A glutamate on a helix of 4a-hydroxytetrahydrobiopterin dehydratase stood out in the site covered by this nanobody, holding the hydroxyl side chains of its CDR2 loop. Around it, two target helices offered a mix of charged and hydrophobic residues. All structures and outcomes here were computed, with the effect of each change inferred from a predicted complex and never measured.

Target sequence: MALDAADAAIAALAGWSRQDEKWMQGSYRFSTFPAAIAFVDRVAEIAEAMNHHPFIAIDYKKVTLRLTTWHAGGLTELDLESARRYNEIYETSIPARG

Starting nanobody, numbered sequentially along the chain: EVQLVESGGGLVQAGESLRLSCAASGSLDKILQMGWYRQPPGKQREGVAAISYTGITFYAESVKGRFAISKANAKNTVYLQMNSLRPEDTAVYYCKVIGLFPSYWGQGTQVTVSS

Co-folded model of the target and the binder:
């Protein structure tokens, strides 16, 4: 995927940014540690279903996901679709806004 | 093609209950999550409750203890039992089904809670 196309698509993904030529990263904050863990369990379900797995980092109440497509040597639509799914489940994991 | 059929909305008095249902039909890929969102008058759409493929449930804090989500896997149907309804629960309620590559939205059902 061309980098400018990746940047345009990632700009539409709340909380995500391109880290380098091959990786994108998204971060999610939670009010409690158990909520962060529950989110990670849901991420694991999606990753298994898509057969496409992020690197997962848990720093107390913050979860950071990193995505790339190893076989393509960089970012693909599968990384973008994965990030979209993760944002969708996050929206049901936080209190109502505004 | 996937179709979502929502039902159970209506007008009720504060303190009463409603049960929403959403049946998913058509050529369904793996369903990752089923859930409910709502859009109160003049506000942004917000998540209400969700149930994952493996049965893990999630609730917005404002409805915890009053609403219960459940599913009937054999029917690809999700339910939202809404108890002790309050006027602030008034909203259009949307079913959402998260699939592998597309997610699907229902058309919405109105819930109105009068004082």
């Amino acid at each position: 995927m061309a980098l400018d196309a990746a940047d345009a698509a990632i700009a539409a993904l709340a909380g995500w940014s391109r880290q380098d030529e091959k990786w994108m990263q998204g971060s999610y904050r939670f009010s409690t540690f158990p909520a962060a863990i529950a989110f990670v369990d849901r991420v694991a379900e999606i990753a298994e279903a898509m057969n496409h797995h992020p690197f997962i980092a848990i720093d107390y109440k913050k979860v950071t996901l990193r995505l790339t497509t190893w076989h393509a040597g960089g970012l693909t639509e599968l990384d973008l679709e994965s990030a979209r799914r993760y944002n969708e489940i996050y929206e049901t994991s936080i209190p109502a806004r505004g | 093609e996937v179709q979502l059929v929502e039902s159970g909305g209506g007008l009720v008095q504060a303190g009463e209950s409603l049960r929403l249902s959403c049946a998913a039909s058509g050529s369904l890929d793996k369903i990752l999550q089923m859930g409910w969102y709502r859009q109160p008058p003049g506000k942004q759409r917000e998540g209400v409750a969700a149930i994952s493929y493996t049965g893990i449930t999630f609730y917005a804090e404002s409805v915890k203890g009053r609403f219960a989500i459940s599913k009937a896997n054999a029917k690809n149907t999700v339910y939202l039992q809404m108890n002790s309804l309050r006027p602030e629960d008034t909203a259009v309620y949307y079913c959402k089904v998260i699939g592998l590559f597309p997610s699907y939205w229902g058309q919405g059902t109105q819930v109105t809670v009068s004082s």

The binder's CDR1 lay against target R42, I46 and A49, CDR2 met target E45, and CDR3 reached from target M50 to E88. Each variant was made from the current lead, initially the starting design, and compared with it.

Under A50I, predicted affinity moved downward. This small CDR2 alanine had rested against target T92, and the variant could not be placed with confidence. A branched side chain may have been too bulky there.

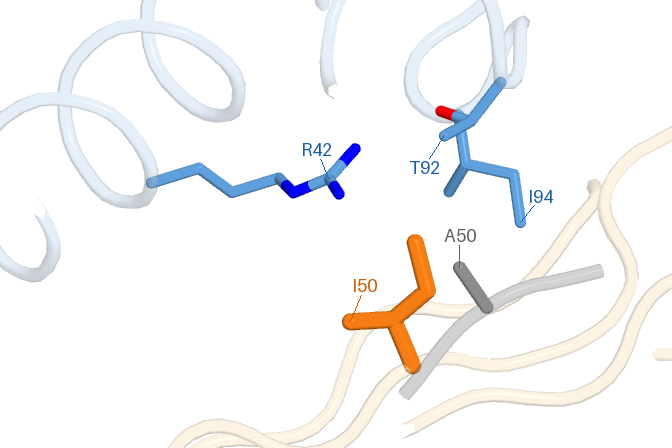
A50I near target R42, T92 and I94, with the old side chain gray, the new one orange and target residues blue. The close-ups each come from a single predicted structure, whose polar contacts are dashed; a bond that most other predictions lack is treated as absent in the text.

Judged against the current lead, the modelled hold of T54I/F101L/S103N was looser. Binder T54 and S103 had hydrogen-bonded to target E45 and E88, while F101 lay on target L78 and E81. No reliable pose emerged. Isoleucine cannot replace a hydroxyl's bond, but the three changes could not be separated.

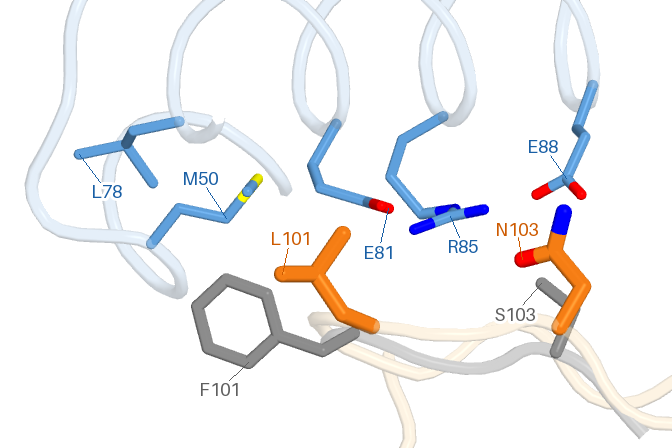
F101L and S103N, overlaid on the earlier pose, with target M50, L78, E81, R85 and E88.

With Q33E, the binder was expected to bind far more tightly. In CDR1, a hydrogen bond to target R42 became a salt bridge, probably because glutamate added a complementary charge at nearly the same size. The pose shifted: binder K30 bonded to the backbone of target A49 and L32 gained target A49 and M50, while K96 lost its salt bridge to target E88. This became the current lead.

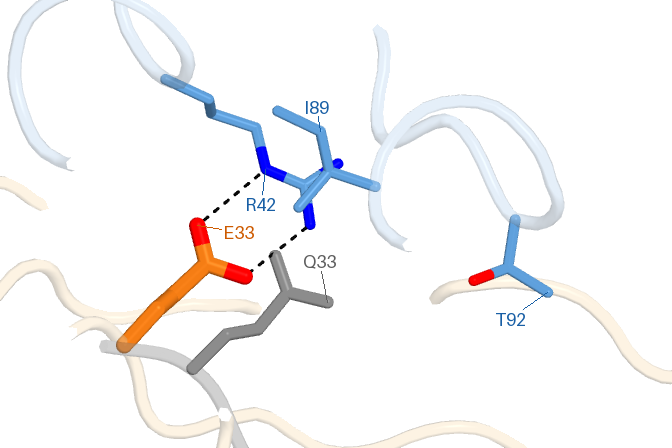
Q33E with target R42, I89 and T92.

Y53R/F58N/S103T sent predicted affinity sharply downward. In CDR2, Y53 had covered target A49 and F58 had spread over target D41, R42, I94 and R97. The model could not settle on a pose. Losing both aromatic rings was a plausible cause, though the S103 bond to target E88 was also at stake.

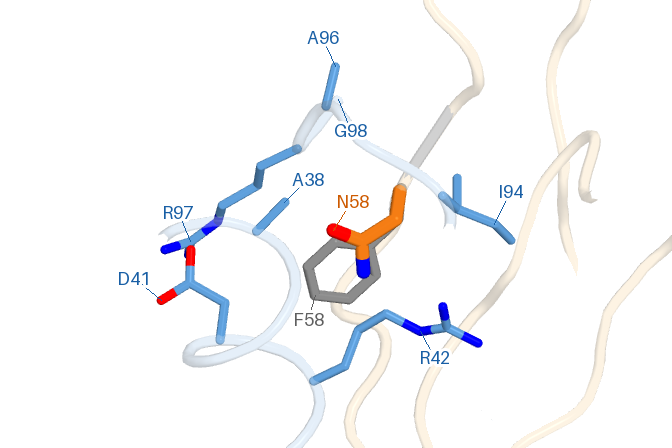
F58N, overlaid on the earlier pose, with target residues including D41, R42, I94 and R97.

The computed hold of T57F/Y59V/L100D was much looser. Binder T57 and Y59 had paired through their backbones with target G98 and A96, and L100 had leaned on target M50. The variant's placement was uncertain, but aspartate seemed a poor partner for that hydrophobic methionine.

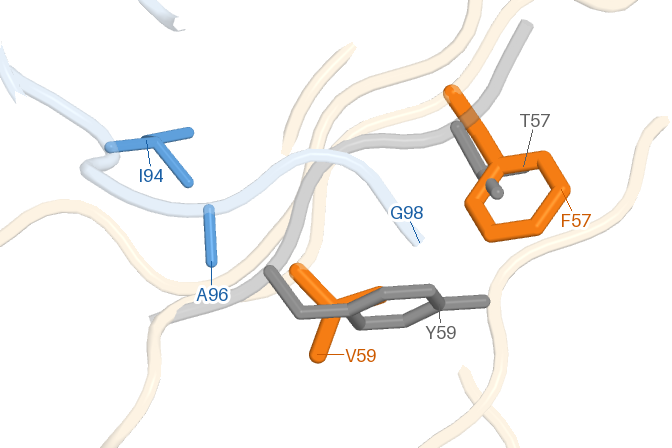
Y59V and T57F, overlaid on the earlier pose, with target I94, A96 and G98.

With F101Q, binding was expected to be less tight. The CDR3 ring had rested on target E81, whereas glutamine only grazed target R85. A broad nonpolar face apparently served better here than a flexible amide, even among charged neighbors.

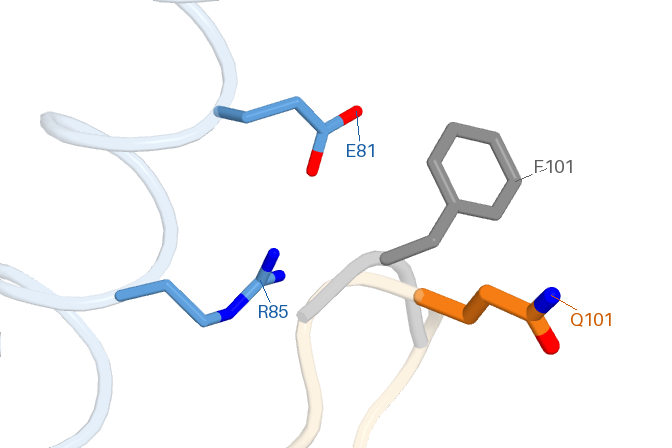
F101Q with target E81 and R85.

Under S52D/Y59A, predicted affinity fell steeply, and no trustworthy pose remained. Binder S52 had donated a hydrogen bond to target E45, which an aspartate would probably repel. Y59A also removed the ring that had lain on target G98.

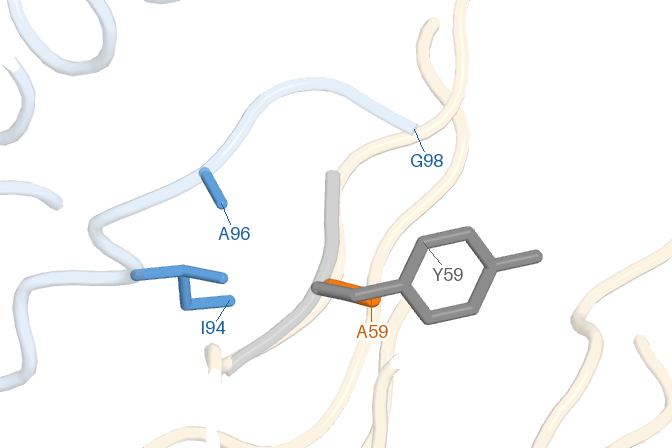
Y59A, overlaid on the earlier pose, with target I94, A96 and G98.

I56V/K96R/P102A had a firmer modelled hold than the current lead. In CDR2, valine kept isoleucine's contact with target E45 but not R97. In CDR3, K96 had only brushed target E88, whereas arginine bonded to its backbone, and A102 came lightly against target R85. Arginine's reach may have helped, though no change was tested alone. All three were carried forward.

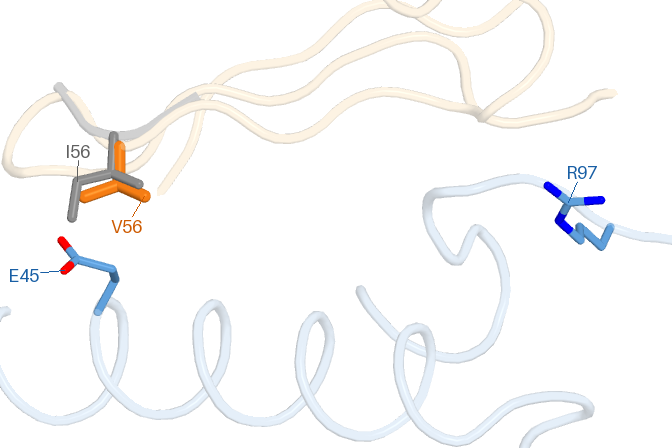
I56V with target E45 and R97.

With S52I/R96H/F101S, the binder was expected to bind far less tightly. I52 still touched target E45 but could not hydrogen-bond to it, H96 lost the bond to the target E88 backbone, and S101 barely reached target E81. CDR1 contacts with target A49 and M50 also slipped, suggesting a wider loosening.

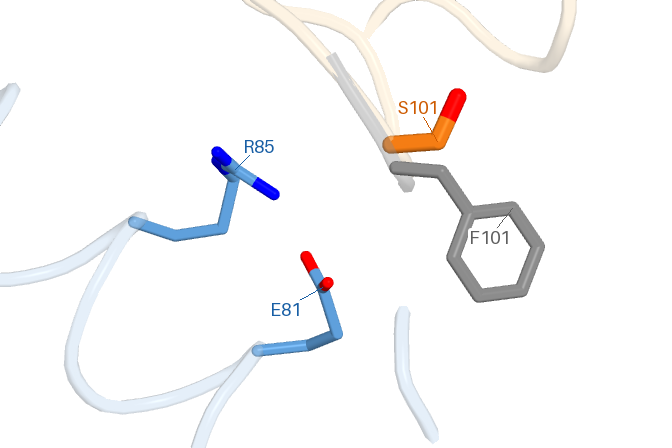
F101S with target E81 and R85.

F58V moved predicted affinity downward. The ring had spanned target D41 and R42, but valine reached only R42. Binder Y53 and I98 gained contacts with target E45 and E88, while K30 and L32 lost theirs with target A49. The ring may have helped seat the whole nanobody.

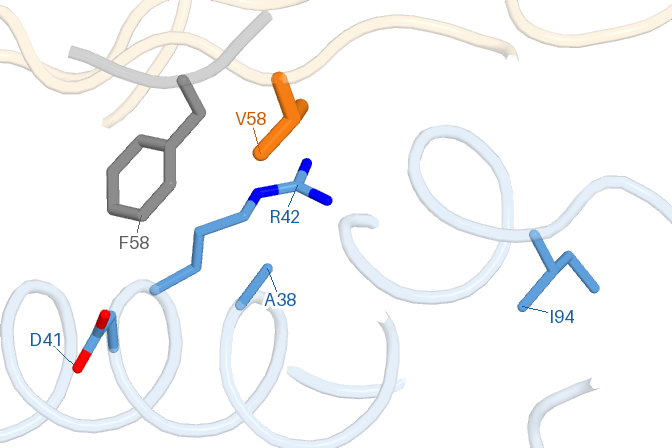
F58V with target A38, D41, R42 and I94.

The modelled hold of A50S/Y59N was looser. Both CDR2 positions had only skimmed the target, near R42, I94 and P95, and their replacements did much the same. The contacts did not explain the loss.

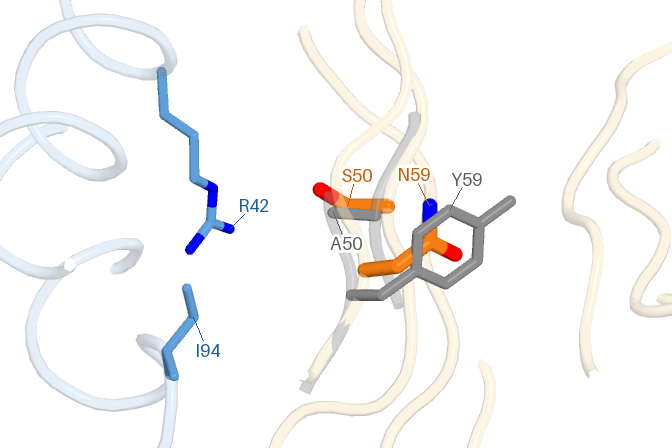
Y59N and A50S with target R42 and I94.

With K30T/V56I/R96N, much weaker binding was expected. Binder K30 and R96 had bonded to the backbone at target A49 and E88, and their shorter replacements, presumably out of reach, made no lasting contact. The restored I56 only grazed target E45.

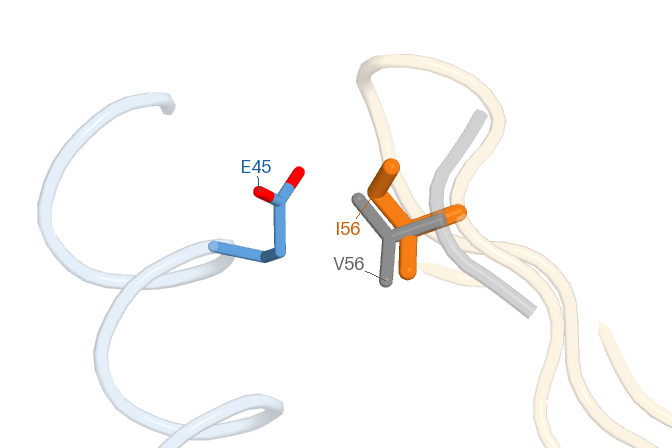
V56I with target E45.

Under Y53F/T54L/I98K, predicted affinity dropped sharply, leaving no dependable pose. Binder Y53 had rested on target A49, and T54L removed the hydroxyl that bonded to target E45. I98K put a positive charge near target R85 as well as E88, which may have added to the cost.

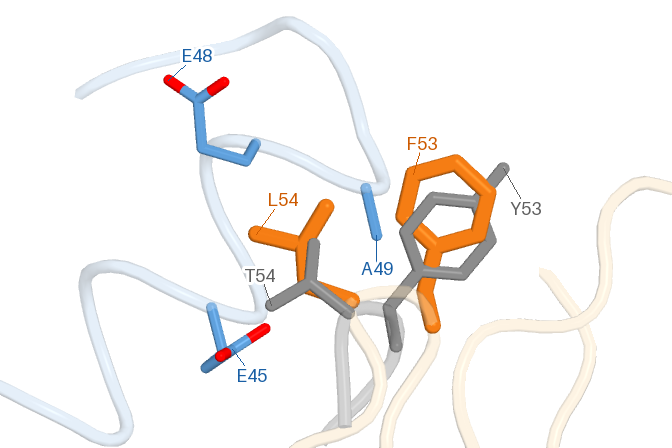
Y53F and T54L with target E45, E48 and A49.

The computed hold of V56M/I98L/S103D was far looser. M56 extended to target D41, and L98 packed against target I46, R85 and E88 where isoleucine had made only light contact. However, D103 replaced a hydrogen bond to target E88 with a like charge, and binder R96 drew near target R42. Repulsion probably outweighed the added packing.

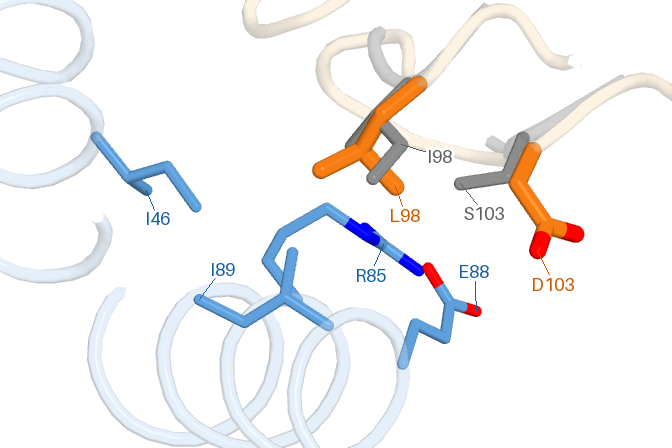
I98L and S103D with target I46, R85, E88 and I89.

With I98L/G99A, the binder was expected to bind more tightly. Both CDR3 positions had barely met target R85; now leucine lay against it and the alanine backbone bonded to it, although binder L32 lost target I46. Alanine may have steadied the loop. The pair entered the current lead, which suggested that leucine was not the main problem in the previous variant.

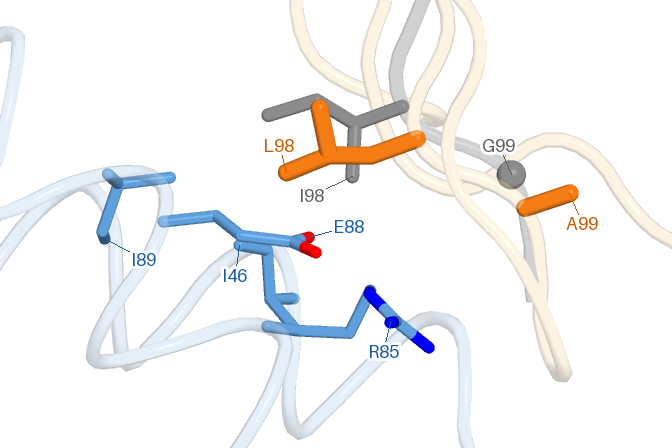
I98L and G99A with target I46, R85, E88 and I89.

T54S/V56K moved predicted affinity upward. Serine kept the hydrogen bond to target E45, while lysine lay along E45 and formed a salt bridge with target D41, a likely benefit on this acidic stretch. Binder L32 regained target I46, and framework G47 paired with the target T92 backbone. Hydrogen bonds from binder Y37 to target T92 and from R96 to the target E88 backbone were lost. Both changes were kept.

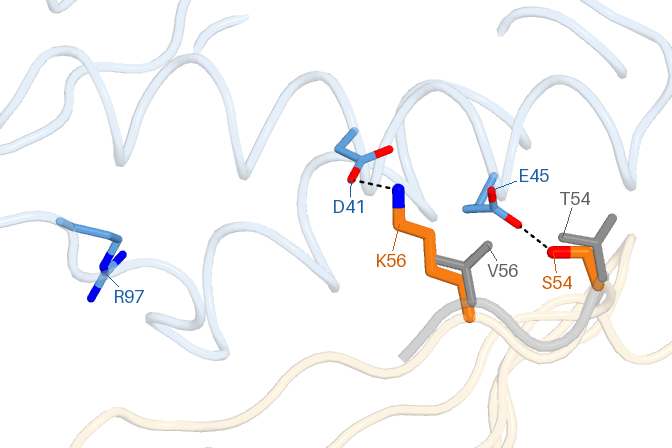
V56K and T54S with target D41, E45 and R97.

Against the current lead, the modelled hold of S54A/L100Y/S103N was much looser. Y100 added target L78 to the existing M50 contact, but A54 and N103 lost the hydrogen bonds to target E45 and E88. Binder R96 also lost a salt bridge to target E88 and approached target R42, and A99 let go of target R85. The extra packing apparently could not offset these polar losses.

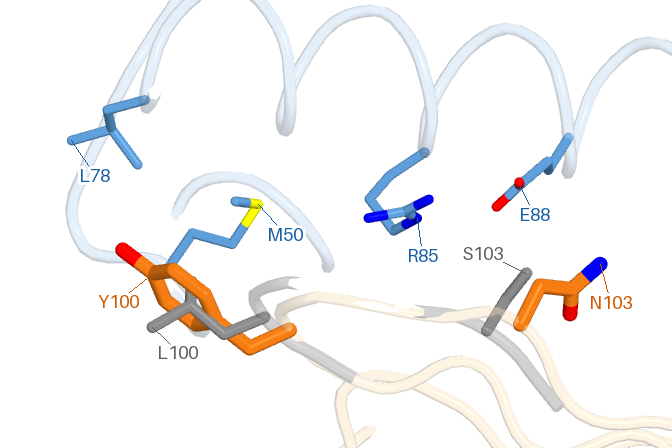
L100Y and S103N with target M50, L78, R85 and E88.

With L32T/A50P, binding was expected to be less tight. The CDR1 leucine had touched target I46, A49, M50 and R85, while threonine kept only the first two. P50 settled against target R42 and I94, but framework contacts with target T92 and I94 were lost. Either the smaller hydrophobic surface or the rigid proline could have been responsible.

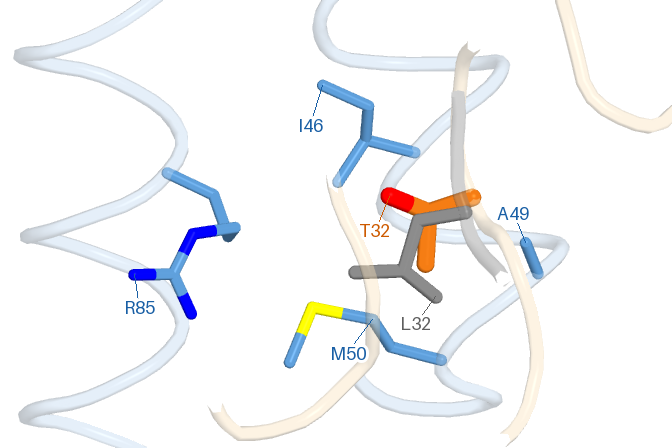
L32T with target I46, A49, M50 and R85.

The best design overall combined Q33E, T54S, I56K, K96R, I98L, G99A and P102A. Its modelled interface was confident, and it was predicted to bind far better than the start.

Final sequence: EVQLVESGGGLVQAGESLRLSCAASGSLDKILEMGWYRQPPGKQREGVAAISYSGKTFYAESVKGRFAISKANAKNTVYLQMNSLRPEDTAVYYCRVLALFASYWGQGTQVTVSS

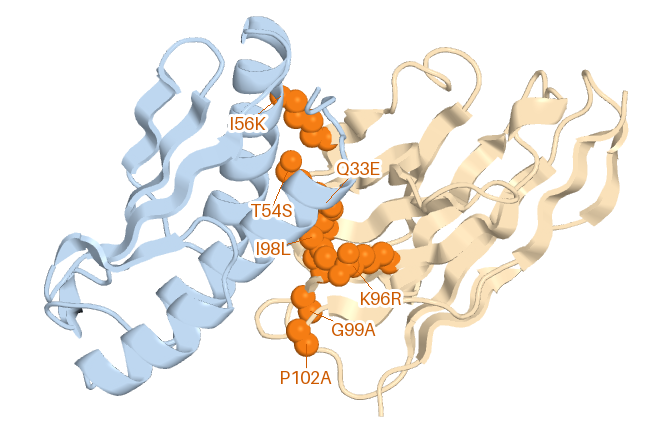
The final complex, with the target pale blue, the binder pale orange and side chains that differ from the start as orange spheres.

The predictions favored complementary charges: glutamate at binder 33 for target R42, lysine at 56 for target D41, and arginine at 96 for target E88. They also favored small hydroxyl side chains at binder 52 and 54 for target E45, and serine at 103 for target E88. Leucines at binder 32 and 100 covered the hydrophobic patch around target M50, with K30 reaching the target A49 backbone. Phenylalanine suited binder 58, over target D41 and R42, and 101, over target E81, while L98 with A99 fitted beside target R85 and E88.

The predictions disfavored acids facing target E45 or E88, loss of those hydroxyls, shorter side chains at binder 30, 32 and 96, and replacement of either phenylalanine or of A50. Only Q33E, A50I, F58V and F101Q were tested alone, so the other preferences remained inferences from combined changes.